# Side-chain replacements in a minibinder against a winged helix-turn-helix protein

An arginine projects from a helix in the middle of the binding site, with hydrophobic side chains and other basic residues nearby. It belongs to the target, a winged helix-turn-helix domain-containing protein from Alphaproteobacteria.

Target sequence, possibly a single domain: MLRRQESDYSRRKRVGVTYRFGGWKLRTKTRELHSPRGEAVRLTKVEHALLVAFLDKPQIPLAREHLLQSTRIHEDIFDRSIDVQILRLRKKLELDASSPRMILTQRGRGYVFALPVERD

Starting minibinder, 93 residues: STARLRALYREYMRLFIEILYWLELGDYDIAEEVFERAQVVLEELQEEAKKHEEEAKEDEDLEDLLMEIGDLAEIHREMYAKVRRRRREAANQ

Computed backbone of the complex, before any changes:
């Protein structure tokens, strides 16, 4: 069927993607993030974009420049910083944001999402 | 107008990024001083943010900014408390 010749990327844009990691679930079409206990967690547009960038490349260190470009933070009129957005995500995802287990700092390189990620 | 809100946000961000720098270097004395300066700006920022709550109901970008300010206030309090705790522990040795 020619429909499966649409790139996986194009299909994901049309119907959205569901990511699962560490008991969490993110539905990109609605920006709905749910904790392992099923509690809904609200994400801003920037936080959502940042999390998706990590979930698309799990367990691969991502440079700050890559994160800035993939999230378009440098285009934000409020002059937001990638490091601040990481702290905000940690606050929402980590049991203890000061001792993160999911979004880890890679000294001199950027950040890495430490968990395996399942999608669709 | 959102001019004052944006100006206070930028001032707070500059101080917060400086805090992160000193924390990374392990200089908690200087980090605490910057936290205290940032606290004054944060209080003004939160006050200004309250003036925009009705407007934010019709402006998703403004609503996201107000939510970020709330998140930053909580992060600020938690990080500041940890820095003060570490300094007390060091002084007891």
């Amino acid at each position: 069927m020619l429909r499966r010749q649409e790139s996986d990327y194009s299909r994901r844009k049309r119907v959205g993607v569901t990511y699962r990691f560490g008991g969490w679930k993110l539905r990109t079409k609605t920006r709905e993030l749910h904790s392992p206990r099923g509690e809904a967690v609200r994400l801003t547009k920037v936080e959502h974009a940042l999390l998706v960038a990590f979930l698309d490349k799990p367990q691969i260190p991502l440079a700050r420049e890559h994160l800035l470009q993939s999230t378009r933070i440098h285009e934000d009129i409020f002059d937001r910083s990638i490091d601040v957005q990481i702290l905000r995500l940690r606050k929402k995802l980590e049991l203890d944001a000061s001792s993160p287990r999911m979004i880890l700092t890679q000294r001199g390189r950027g950040y890495v999402f430490a968990l395996p990620v399942e999608r669709d | 107008s959102t001019a004052r809100l944006r100006a206070l946000y930028r001032e707070y961000m500059r101080l917060f990024i400086e805090i992160l720098y000193w924390l990374e270097l392990g200089d908690y004395d200087i980090a605490e001083e910057v936290f205290e300066r940032a606290q004054v700006v944060l209080e003004e920022l939160q006050e200004e943010a309250k003036k925009h709550e009705e407007e934010a109901k019709e402006d998703e970008d403004l609503e996201d900014l107000l939510m970020e300010i709330g998140d930053l206030a909580e992060i600020h309090r938690e990080m500041y408390a940890k820095v003060r705790r570490r300094r007390r522990e060091a002084a007891n040795q």

All structures and binding effects here are computed rather than measured, and may be mistaken.

At the start, binder helix 1 lies against target Phe78, Val84 and Leu87, while helix 3 pairs acidic side chains with target Arg31, Arg42, Lys45, Arg80, Arg88 and Lys91. Each candidate is made from, and compared with, the best design so far, called the working design.

## 1. Arg6 to Tyr

Binder Arg6, in helix 1, rests against target Phe78. With Arg6 to Tyr, the binder is predicted to bind the target far more avidly. Tyr6 keeps that contact and adds target Ile77, and an aromatic ring probably suits this hydrophobic pair better than a charged side chain does. The replacement enters the working design.

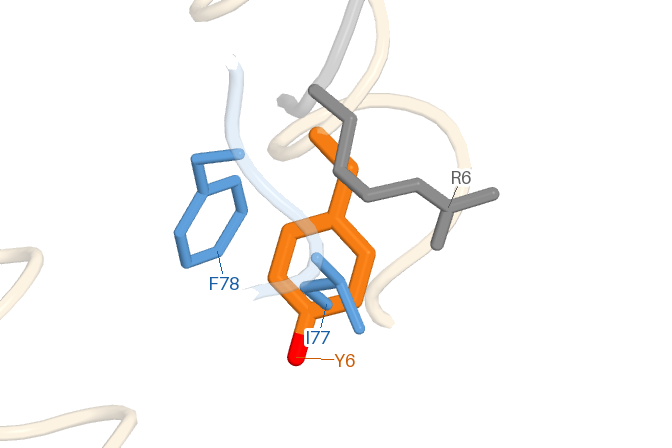
Arg6 to Tyr beside target Ile77 and Phe78, with the old side chain gray, the new one orange and target residues blue. The close-ups each come from a single predicted structure, whose polar contacts are dashed; some don't hold up in repeat predictions, and the text doesn't count them.

## 2. Tyr6 to Arg, Tyr9 to Phe, Glu24 to His and Leu65 to Phe

Binder Tyr6 and Tyr9 in helix 1 and Leu65 in helix 3 all touch target Phe78, while Glu24 in helix 1 has no steady partner. Together, the replacements make this candidate a far poorer predicted binder than the working design. The changed positions keep their partners, although binder Asp71 stops leaning on target Arg88. Undoing Tyr6 plausibly contributes, but its share is not isolated. The candidate is dropped.

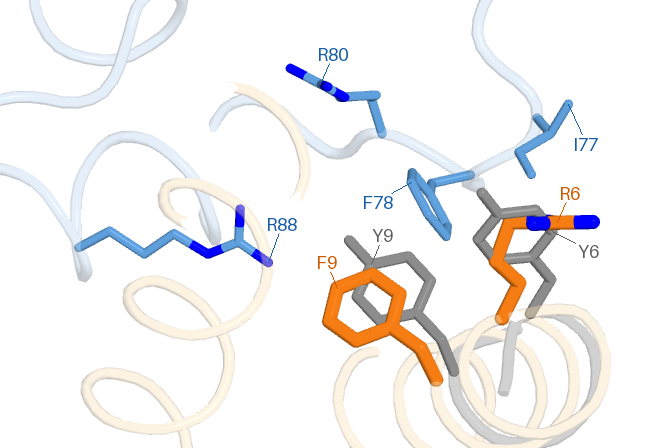
Tyr6 to Arg and Tyr9 to Phe, with target Ile77, Phe78, Arg80 and Arg88.

## 3. Tyr9 to Phe

This replacement removes the hydroxyl from binder Tyr9, which lies against target Phe78. In terms of modelled binding, it is neither a gain nor a loss. Phe9 has no steady target contact, suggesting that the old one contributes little. The working design keeps Tyr9.

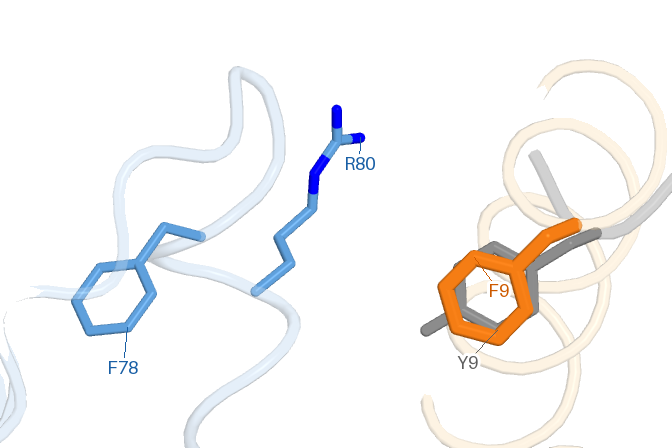
Tyr9 to Phe near target Phe78 and Arg80.

## 4. Arg37 to Lys

Binder Arg37 sits in helix 2, away from the target. With Arg37 to Lys, the binder is expected to bind about as tightly. Lys37 also makes no contact and preserves the charge, which probably explains the tolerance, although a salt bridge between binder Glu68 and target Arg80 disappears. Arg37 stays.

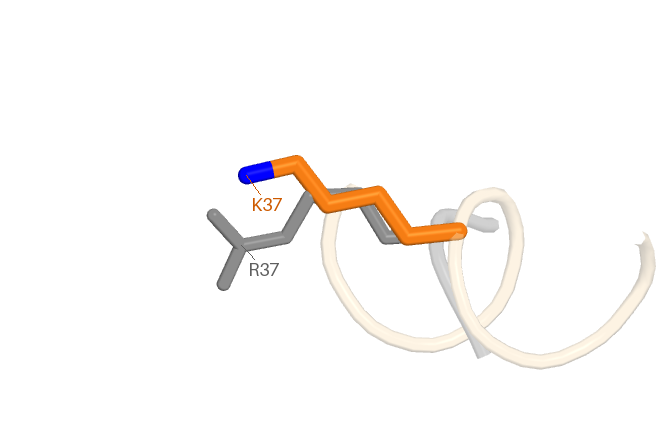
Arg37 to Lys, with no target residue close enough to be drawn.

## 5. Tyr9 to Arg

Here the ring of binder Tyr9, against target Phe78, gives way to a flexible cation. Predicted binding is improved relative to the working design. Arg9 only grazes target Gln85. Binder Leu72 gains contact with target Arg88, while binder Tyr6 and Leu65 lose target Phe78. These mixed shifts do not clearly explain the gain. Arg9 is carried forward.

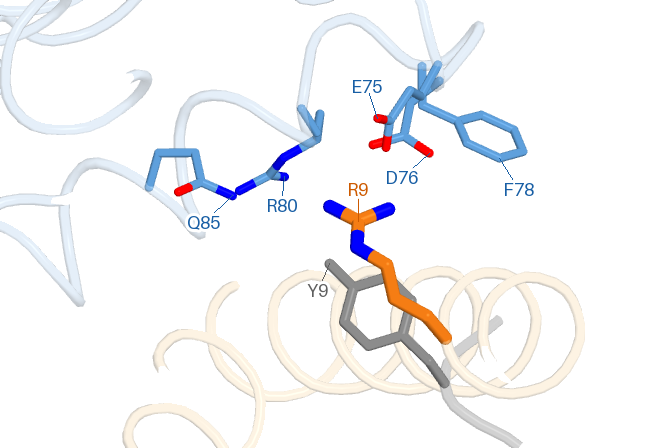
Tyr9 to Arg among target Glu75, Asp76, Phe78, Arg80 and Gln85.

## 6. Met79 to Ile

Binder Met79, in helix 3, has no steady target partner at this stage. Introduced into the binder, Met79 to Ile gives a computed affinity that is essentially conserved. Ile79 likewise stays off the target, so this hydrophobic exchange seems to matter little, even though binder Leu72 loses target Arg88. Met79 stays.

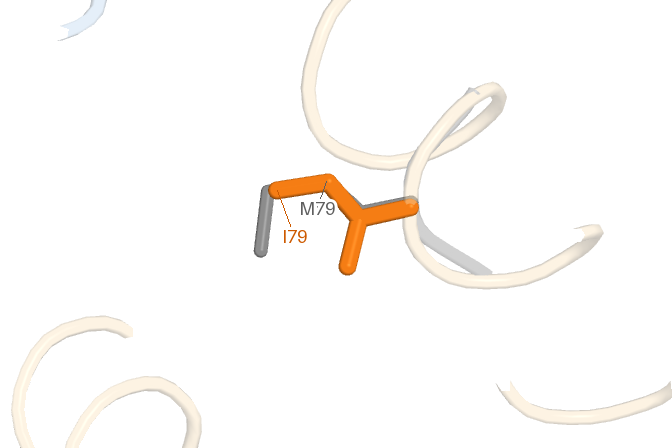
Met79 to Ile, with no target residue near enough to appear.

## 7. Ile17 to Val, Tyr21 to Phe, Glu24 to Trp and Glu68 to Asp

In binder helix 1, Ile17 touches target Ser81, while Tyr21 and Glu24 lack steady partners. Binder Glu68, in helix 3, forms a hydrogen bond to target Gln85 and a salt bridge to target Arg88. With these replacements, the binder may well bind far less avidly, according to the prediction. No reliable bound arrangement emerges. Shortening Glu68 is a plausible cause, but this candidate cannot separate the four changes, and none is kept.

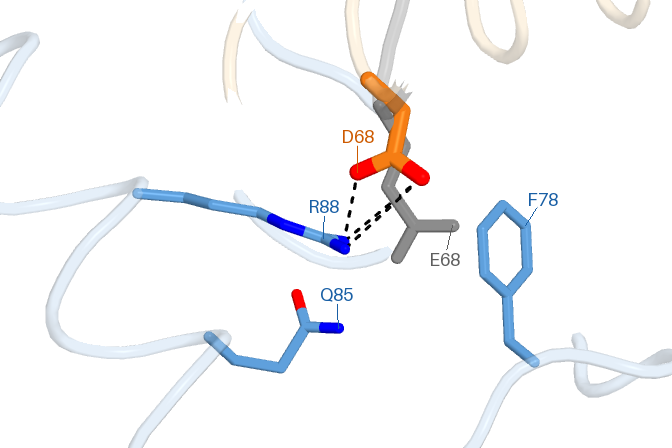
Glu68 to Asp, with target Phe78, Gln85 and Arg88.

## 8. Leu20 to Lys

Binder Leu20, in helix 1, makes a hydrophobic contact with target Leu87. Relative to the working design, Leu20 to Lys yields a much poorer predicted binder. Lys20 lies against target Asp83 instead, and binder Asp71 loses a salt bridge to target Lys92. A charged side chain probably cannot substitute for the close fit of two leucines. Leu20 is retained.

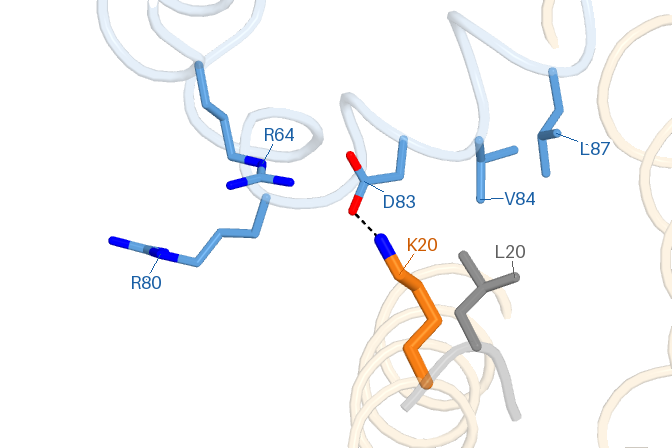
Leu20 to Lys near target Arg64, Arg80, Asp83, Val84 and Leu87.

## 9. Ile17 to Leu

Binder Ile17, which touches target Ser81, becomes its differently branched isomer. In terms of predicted binding, this is a step backward. Leu17 leaves Ser81 for target Phe78, Arg80 and Val84, so touching more residues need not help. Isoleucine's shape may simply seat helix 1 better, and it stays.

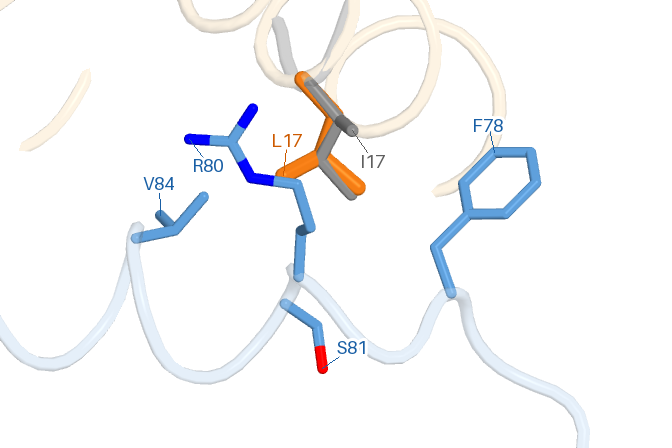
Ile17 to Leu among target Phe78, Arg80, Ser81 and Val84.

## 10. Glu68 to Asp

Binder Glu68, the partner of target Gln85 and Arg88, is now shortened on its own. With Glu68 to Asp, the binder is expected to bind far less tightly. It can no longer be placed on the target with confidence. Aspartate keeps the charge but is one methylene shorter, so reach appears essential, and this change could by itself account for candidate 7. Glu68 is retained.

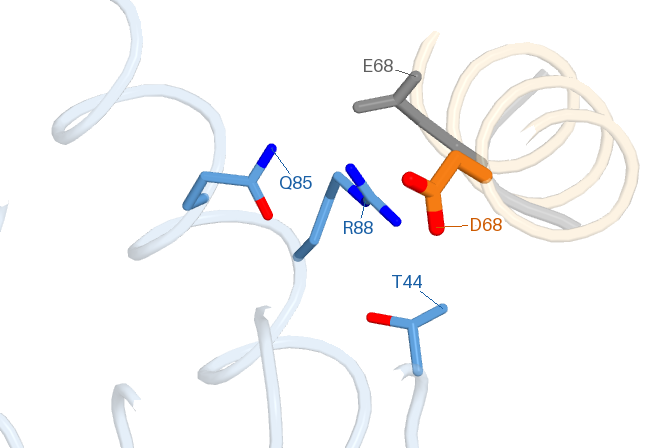
Glu68 to Asp beside target Thr44, Gln85 and Arg88.

## 11. Tyr21 to Gln, Asp27 to Arg, Ile75 to Leu and Lys82 to Arg

Binder Tyr21 in helix 1 and Asp27 in a loop have no steady partners. In helix 3, Ile75 nestles against target Leu87, Arg88 and Lys91, and binder Lys82 brushes target Ser98. The prediction for this set is improved binding. Leu75 keeps the same partners, Gln21 lightly touches target Arg80, and binder Arg27 and Arg82 make no lasting contact. Leucine may fit its patch better, but no single change can be credited. All four enter the working design.

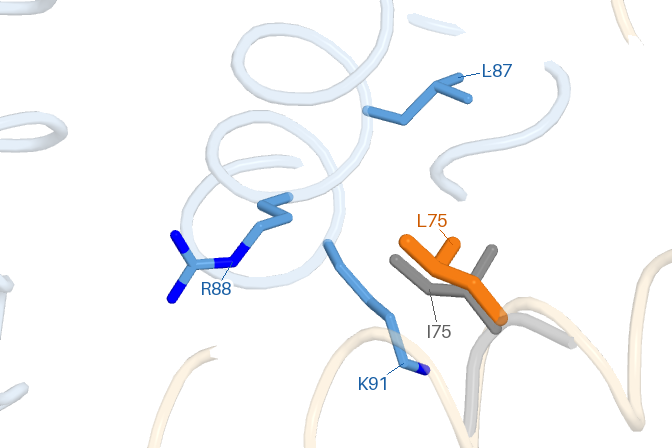
Ile75 to Leu against target Leu87, Arg88 and Lys91.

## 12. Glu63 to Ala

Binder Glu63, in helix 3, forms a salt bridge with target Arg42. Introducing Glu63 to Ala leaves the modelled affinity about the same. Ala63 scarcely reaches Arg42, and a bridge from binder Glu24 to target Arg80 also goes. Glu63 may be dispensable because binder Asp64 also pairs with target Arg42. The replacement is not adopted.

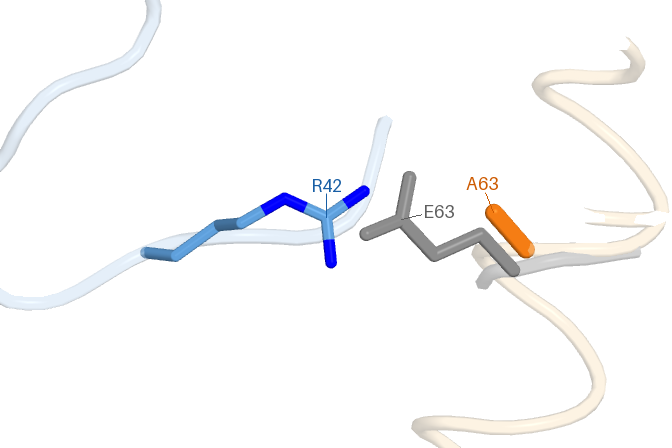
Glu63 to Ala beside target Arg42.

## 13. Asp64 to His

Binder Asp64, in helix 3, pairs with target Arg42, touches Thr44 and hydrogen-bonds to the backbone of Lys45. With Asp64 to His, the binder is predicted to bind far less avidly. Its position on the target becomes uncertain. A bulkier, mostly neutral ring probably cannot serve both the arginine and the backbone as a small carboxylate does. Asp64 stays.

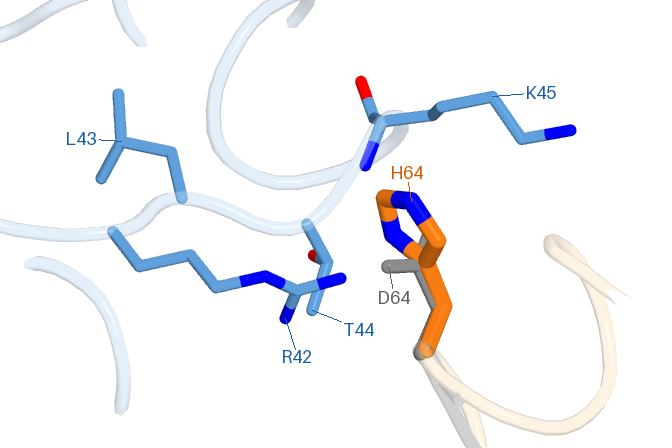
Asp64 to His laid onto the earlier design's pose, with target Arg42, Leu43, Thr44 and Lys45.

## 14. Arg14 to Ala

Binder Arg14, in helix 1, makes no steady target contact. Relative to the working design, Arg14 to Ala gives an equivalent binder in the prediction. No contacts change, suggesting that the long side chain does little for binding. The working design is unchanged.

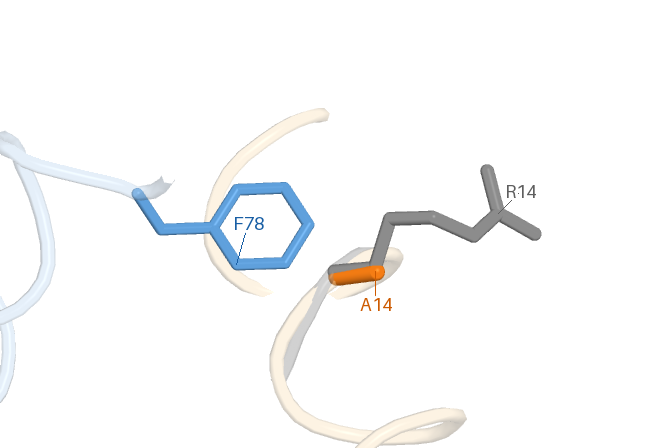
Arg14 to Ala near target Phe78.

## 15. Asp71 to Tyr

Binder Asp71, in helix 3, bridges target Arg88 and Lys92 but also sits near the like charge of target Glu47. In terms of computed binding, Asp71 to Tyr is a large step backward. No dependable complex results. Losing the salt bridges and adding a bulky ring likely outweigh any relief from repulsion. Asp71 is retained.

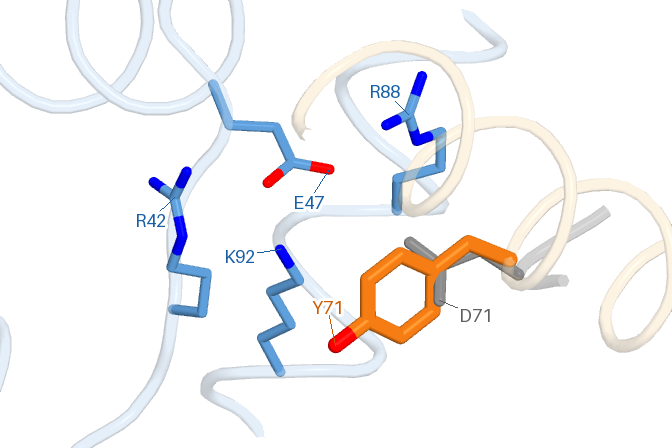
Asp71 to Tyr among target Arg42, Glu47, Arg88 and Lys92.

## 16. Gln21 to Glu, Glu33 to Ala, Glu74 to Asp and Met79 to Val

Binder Gln21 grazes target Arg80, and Glu33 in helix 2 has no partner. In helix 3, Glu74 forms a salt bridge with target Lys91, and binder Met79 now touches target Leu87. With these replacements, the binder is expected to bind less tightly. Glu21 settles against target Arg80, but binder Asp74 and Val79 lose their contacts. Binder Phe16 also loses target Leu87, and binder Leu75 loses target Arg88. The shorter helix 3 side chains may be responsible, though none is tested alone. The candidate is dropped.

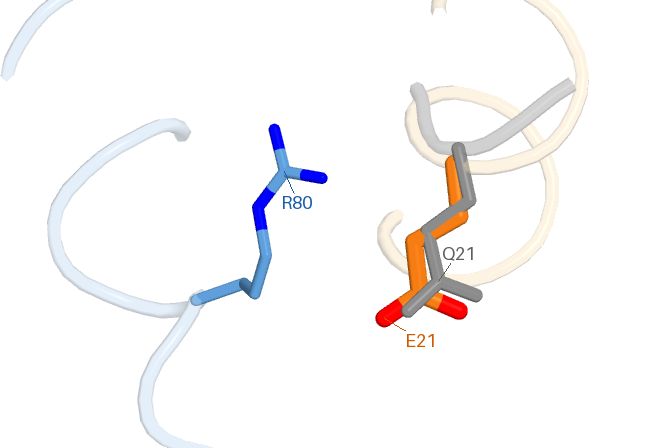
Gln21 to Glu beside target Arg80.

## Final design and what the target favors

Candidate 11 is the best overall and is predicted to bind far better than the start. It carries Arg6 to Tyr, Tyr9 to Arg, Tyr21 to Gln, Asp27 to Arg, Ile75 to Leu and Lys82 to Arg.

Final sequence: STARLYALRREYMRLFIEILQWLELGRYDIAEEVFERAQVVLEELQEEAKKHEEEAKEDEDLEDLLMEIGDLAELHREMYARVRRRRREAANQ

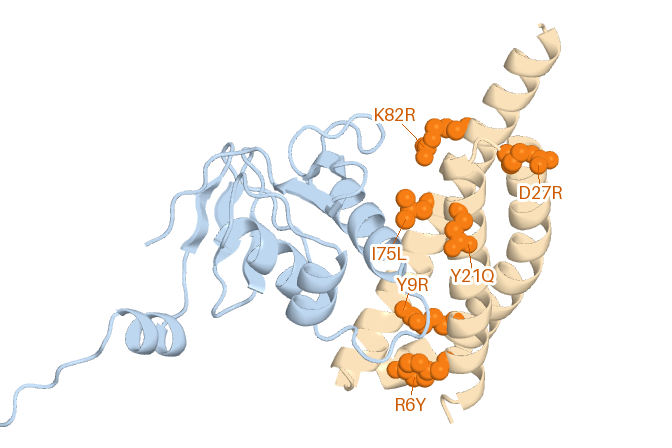
The final complex, with the target pale blue, the binder pale orange and side chains that differ from the start as orange spheres.

The predictions favor precisely placed acids on binder helix 3: Asp64 for target Arg42 and the Lys45 backbone, the full length of Glu68 for target Gln85 and Arg88, and Asp71 for target Arg88 and Lys92. Beside them, hydrophobic binder residues Met13, Phe16, Leu20, Leu75 and Met79 cover target Val84 and Leu87, and isoleucine is preferred to leucine at binder position 17. Binder Tyr6 and Arg9 are also favored, although neither holds a steady contact in the final complex. Binder positions 14, 37 and 63 tolerate the replacements tried.

The predictions argue against shortening Glu68, exchanging Asp64 or Asp71 for a ring, and putting lysine in place of Leu20. This basic site appears to need the appropriate reach and shape as well as the opposite charge.